Designing a minibinder for EcpR

The target is the HTH-type transcriptional regulator EcpR from Escherichia coli.

Target sequence: MTWQSDYSRDYEVKNHMECQNRSDKYIWSPHDAYFYKGLSELIVDIDRLIYLSLEKIRKDFVFINLSTDSLSEFINRDNEWLSAVKGKQVVLIAARKSEALANYWYYNSNIRGVVYAGLSRDIRKELVYVINGRFLRKDIKKDKITDREMEIIRMTAQGMQPKSIARIENCSVKTVYTHRRNAEAKLYSKIYKLVQ

Starting binder: MTIDELEDELGDDDALIVAVSIMSAAEEKLSPKTMEKAYKKILRKLVEIKKAEGGVPLKDALRIIRSVLNTESGLNFDDIVDEFAKKNGINIDD

In silico complex, binder last:
Amino acid sequence: MTWQSDYSRDYEVKNHMECQNRSDKYIWSPHDAYFYKGLSELIVDIDRLIYLSLEKIRKDFVFINLSTDSLSEFINRDNEWLSAVKGKQVVLIAARKSEALANYWYYNSNIRGVVYAGLSRDIRKELVYVINGRFLRKDIKKDKITDREMEIIRMTAQGMQPKSIARIENCSVKTVYTHRRNAEAKLYSKIYKLVQ
Amino acid sequence: MTIDELEDELGDDDALIVAVSIMSAAEEKLSPKTMEKAYKKILRKLVEIKKAEGGVPLKDALRIIRSVLNTESGLNFDDIVDEFAKKNGINIDD
Repeated sequence: MTWQSDYSRDYEVKNHMECQNRSDKYIWSPHDAYFYKGLSELIVDIDRLIYLSLEKIRKDFVFINLSTDSLSEFINRDNEWLSAVKGKQVVLIAARKSEALANYWYYNSNIRGVVYAGLSRDIRKELVYVINGRFLRKDIKKDKITDREMEIIRMTAQGMQPKSIARIENCSVKTVYTHRRNAEAKLYSKIYKLVQ
Repeated sequence: MTIDELEDELGDDDALIVAVSIMSAAEEKLSPKTMEKAYKKILRKLVEIKKAEGGVPLKDALRIIRSVLNTESGLNFDDIVDEFAKKNGINIDD
């Protein structure tokens, strides 16, 4: 019966790492230390190419890793993390599977910009554009998660059955499945895989 | 060529990144019209060098940016440009 003990210990390590990086609070990557290190080094590397000082970036910005394997913390409690970053210049770093969610949050929250890391994670130009306040909305998408799709994503991620979702949303079960299917197409993934 | 097309020609070149950064720093002192005109002219000159030489030396980029910004605006942006020169260990004038 060591599974619960190992789970608890792993959870404590994640929280400790977040607290230890007080001077680097400007990067939120609680489940991917390699992403944290890589982005931190990239921001230092581009310092010679940007006008804003590293001190100002570290003080005023938050870069949020949406390229992680699990999006559970962001989907299930999006109003909590959005409130926690209020007043910061928020930059979302999206992988292919999280682009539609990042676009949803960009349209529905005070987000400075989205960096689309894609497969290569070669993001130097996009990162400079967003830091400088120039977010290029290239036609990568009209793909964003709709408000209705986001409600269904949250409820599905919590394990709610389609019939119960339909009751809450005052729609047919067929409508719930349609919205879920459309959302999963935009995410290139089943919802349950994004939150495991 | 449009600004988007010129930026695509420059790709990930450091010269493009610095041009974007300097224009952003200058933005509060420029009208939108002057900003667009100066930026487009800068990009054209950088693309010419890239096509001729396979890349854009950062020193050449900084000289072009300084010259075009000062000419198109009638203002002096030397301090901003010199900040980037210093950060990169470049003497623009030698």

All structures and effects on binding described here come from computation rather than experiment.

1. What does D12->W/A25->M/F84->S do to the starting binder, the first baseline? The modelled interface deteriorates sharply, so the baseline stands. W12 removes a negative charge near target D122 and lies against target R124, K125 and V128, while M25 still meets target Y51. In binder helix 5, however, the small S84 gives up phenylalanine's packing against target L49, I50 and Y51. That loss may outweigh the gains, though no replacement is tested alone.

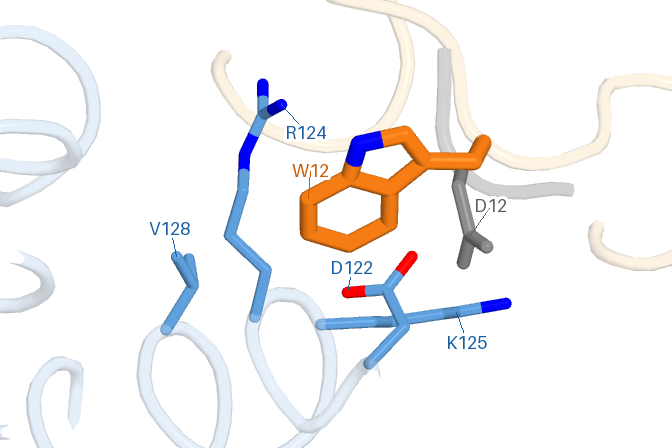
D12->W, with the old side chain in gray, the new one in orange, and target D122, R124, K125 and V128 in blue. These views use one predicted model apiece and draw its polar contacts as dashes; only those that persist from model to model count as bonds in the text.

2. How does F84->T/N88->E fare? It ranks about level with the baseline and is not kept. T84 only grazes target L49 and Y51, while E88 trades hydrogen bonds to target R48 for a salt bridge and rests against L49. These new contacts may compensate for the thinner packing at position 84.

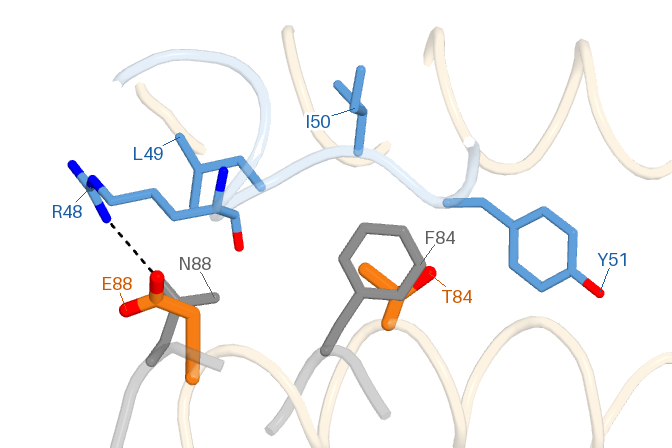
F84->T/N88->E beside target R48, L49, I50 and Y51.

3. What happens with I3->W/D4->Y/E7->Q in binder helix 1? This mutant is a poorer predicted binder and is set aside. Both new rings reach target K138, and W3 also meets target L136. Q7 retains a hydrogen bond to target Y129 but, being neutral, loses the salt bridge to target R134, which may matter more than the added packing.

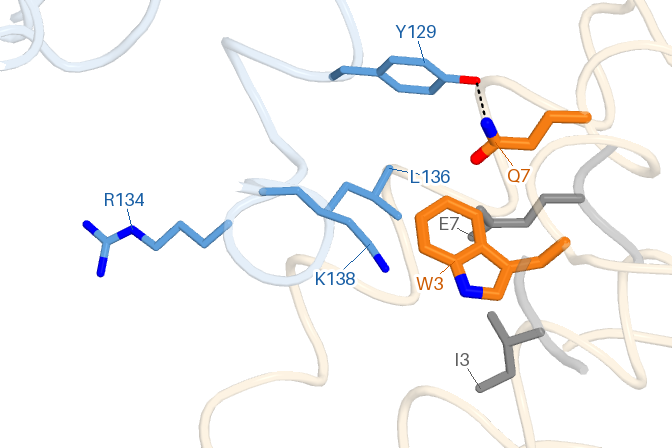
E7->Q and I3->W with target Y129, R134, L136 and K138.

4. What is the effect of F84->L alone? The modelled interface improves, and this mutant becomes the baseline. Leucine covers target L49, I50 and Y51 just as phenylalanine does, and binder E83 now touches Y51 too. The contacts change too little to explain the gain, but a branched hydrocarbon may fit this hydrophobic patch more comfortably than a rigid ring.

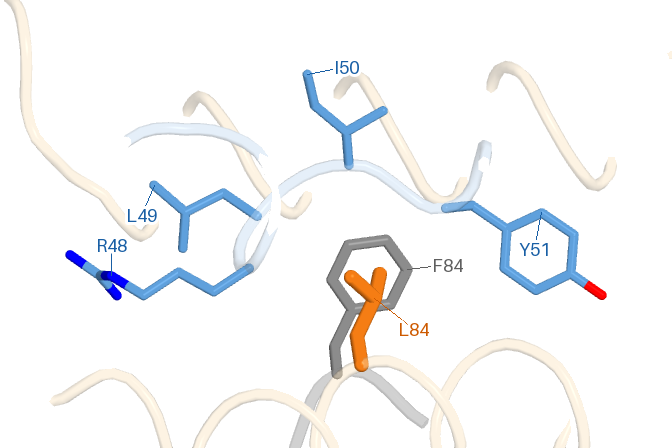
F84->L with target R48, L49, I50 and Y51.

5. How does the binder respond to A25->I in helix 2? It ranks lower, so alanine stays. Either side chain touches target Y51. Elsewhere, despite new contacts with target R124 and K125, binder V18 leaves target L49 and binder E7 loses its salt bridge to target R134. The extra bulk plausibly nudges the helix out of place.

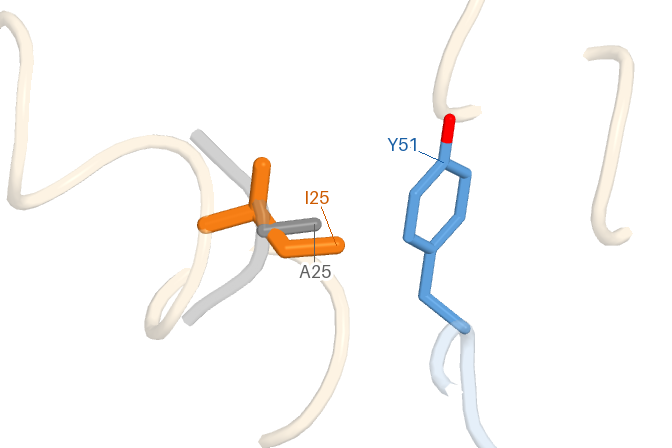
A25->I next to target Y51.

6. What follows from L16->H/L84->Q? The mutant ranks far worse and is dropped. H16 settles against target K125, and Q84 hydrogen-bonds to the backbone of target R48 and L49, but leucine's packing across L49, I50 and Y51 disappears. Salt bridges to target D47 and R134 also go. A polar amide may be a poor match for the hydrophobic patch, although H16 could share the blame.

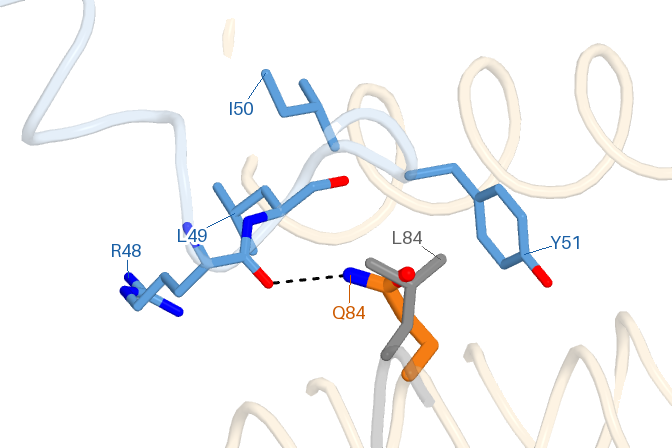
L84->Q alongside target R48, L49, I50 and Y51.

7. Where does D12->H/I17->Y rank? It ranks much lower, leaving the baseline unchanged. In the baseline, I17 of binder helix 2 sits against target L49 and V128. Tyrosine might crowd that space, but the mutant cannot be placed reliably on the target, so its contacts offer no explanation.

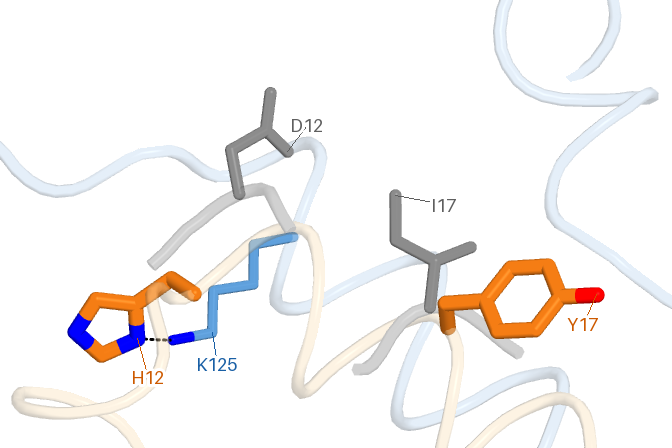
D12->H/I17->Y near target K125, with the old binder superimposed on the new pose.

8. What about I17->L/K87->R? This is a better predicted binder, and both replacements enter the baseline. L17 keeps target L49 and V128 and adds K125 and Y129, perhaps because leucine branches farther from the backbone. In helix 5, R87 preserves lysine's salt bridge to target D47 and extends its hydrogen bonding to the backbone of target Y51 and L52. Either replacement, or both, could be responsible.

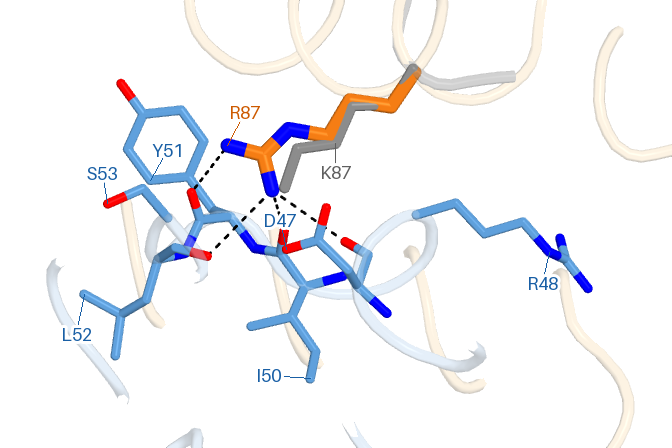
K87->R with target D47, R48 and I50 through S53, the old binder overlaid on the new pose.

9. What does V20->Y do in binder helix 2? It is expected to hurt binding, so valine remains. Tyrosine keeps valine's contacts with target Y129 and N132 and reaches on to F135 and L136. Meanwhile, binder L17 loses target Y129, and binder E7 switches its salt bridge from target R134 to K138. The large ring seems to win contacts at its neighbours' expense.

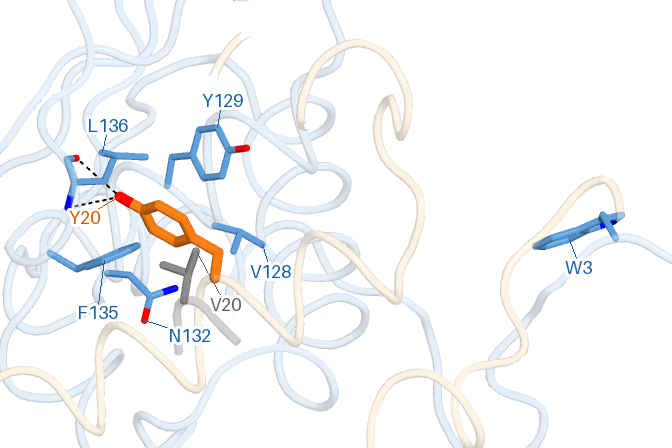
V20->Y among target V128, Y129, N132, F135 and L136.

10. How does E7->G/D12->E/S24->Y compare with the baseline? Its rank is essentially unchanged, and it is not adopted. G7 forfeits the salt bridge to target R134, and E12 gains a backbone hydrogen bond to target D122 but still faces its negative charge. Y24 leans on R134, whereas serine engages target N132. Gains, including a salt bridge from binder D8 to target K125, may balance the losses.

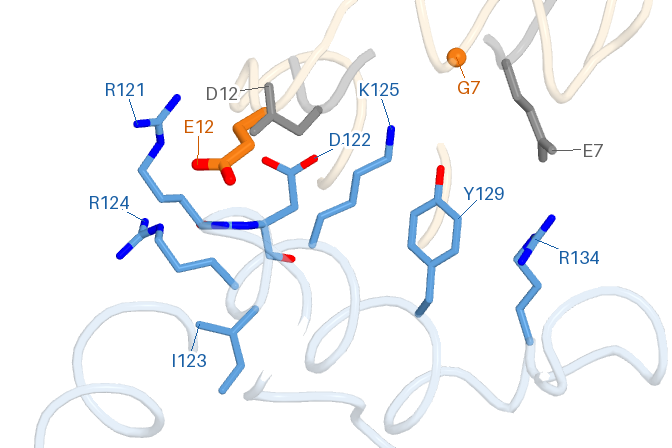
D12->E and E7->G with target R121 through K125, Y129 and R134.

11. What comes of S24->A/M35->L/R87->K? The mutant ranks slightly higher and takes over as the baseline. A24 stays against target N132 without serine's hydrogen bond, and position 35 in helix 3 has no lasting target contact before or after. K87 holds the salt bridge to target D47 and bonds to the backbone of D47, I50 and L52, though not Y51. These contacts do not account for the small gain, but arginine appears dispensable.

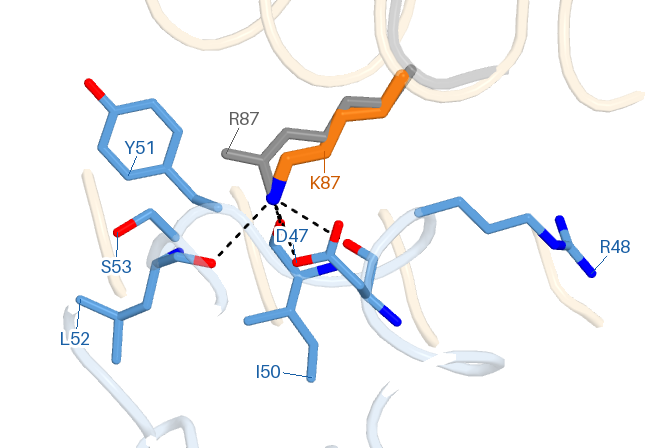
R87->K beside target D47, R48 and I50 through S53.

12. What is the result of D4->W/Y39->W? Predicted binding is about the same, and the baseline is retained. Binder D4 and Y39 only brush the target, around R134. After replacement, W4 finds no stable partner and W39 merely skims R134, suggesting that both positions are peripheral.

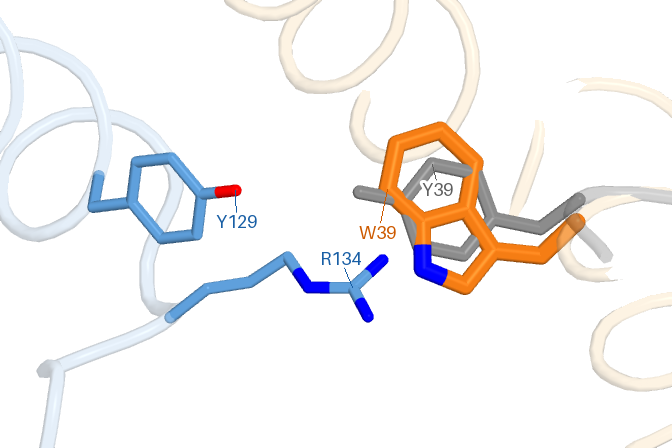
Y39->W near target Y129 and R134.

13. How does V20->I/S21->Q/L84->Y turn out? The modelled interface deteriorates greatly, and none of the replacements is kept. I20 adds target V128 and N132, while Q21 loses serine's hydrogen bond to N132 and bonds to the backbone of target R48 and I50. Y84 scarcely reaches the patch that leucine covers. The binder shifts, and its E7 parts from target Y129 and R134. Together, the larger side chains may overfill the interface.

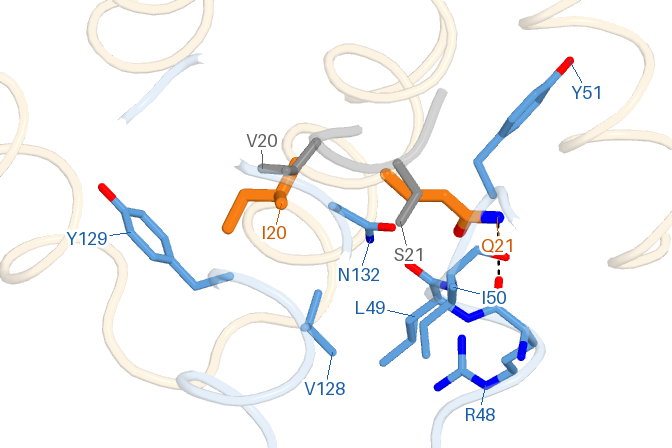
S21->Q and V20->I with target R48 through Y51, V128, Y129 and N132.

14. What does E83->V/K87->Y do in binder helix 5? The mutant ranks slightly worse, so the baseline holds. V83 touches target Y51, as glutamate does. Y87 lies against target R48 and Y51 and bonds to the Y51 backbone, but lacks lysine's salt bridge to target D47 and its backbone bonds to D47, I50 and L52. The new contacts may only partly repay that loss.

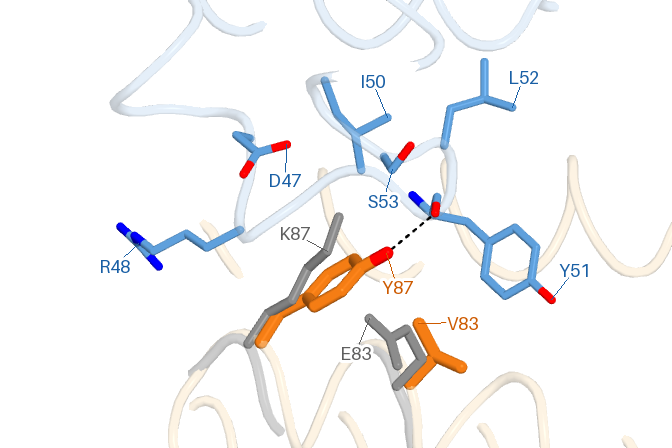
E83->V/K87->Y with target D47, R48 and I50 through S53.

The best design overall is mutant 11, which carries I17->L/S24->A/M35->L/F84->L relative to the start. It is a far better predicted binder than the starting design, and its interface is modelled with confidence.

Final binder: MTIDELEDELGDDDALLVAVSIMAAAEEKLSPKTLEKAYKKILRKLVEIKKAEGGVPLKDALRIIRSVLNTESGLNFDDIVDELAKKNGINIDD

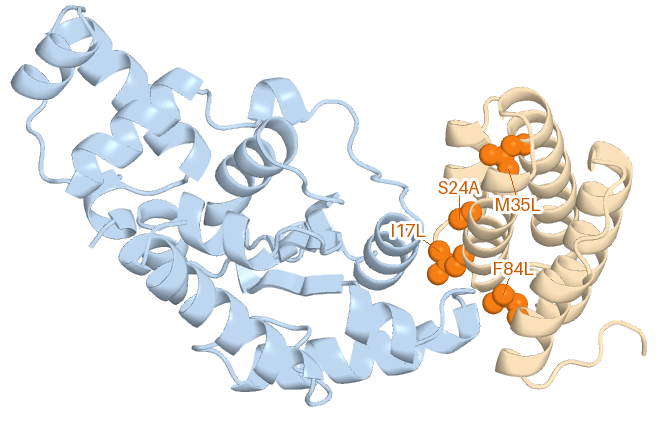
The whole final complex, with the target in pale blue, the binder in pale orange and side chains that differ from the start as orange spheres.

The predictions favor a binder that covers two neighbouring target patches with moderately sized hydrophobic side chains. Against target L49, I50 and Y51, leucine at binder position 84 is the only improvement shown in isolation. Toward target K125, V128 and Y129, they favor leucine at 17, tested only in combination, and valine at 20. Small residues suit binder positions 21 and 25, and alanine suffices at 24.

Around this core, the favored design pairs charges: binder K87 with target D47, binder D14 with target R48, and binder E7 with target R134. Arginine also serves at 87, and the E7 bridge can be lost at little cost in some mutants. The predictions discourage extra bulk at 20 and 25 and, less certainly, tyrosine at 17 or glutamine at 21. Polar side chains at 84 mostly accompany large losses, with threonine tolerated alongside E88. Large aromatic residues at the rim bring no predicted gain in these mutants, even where they add contacts.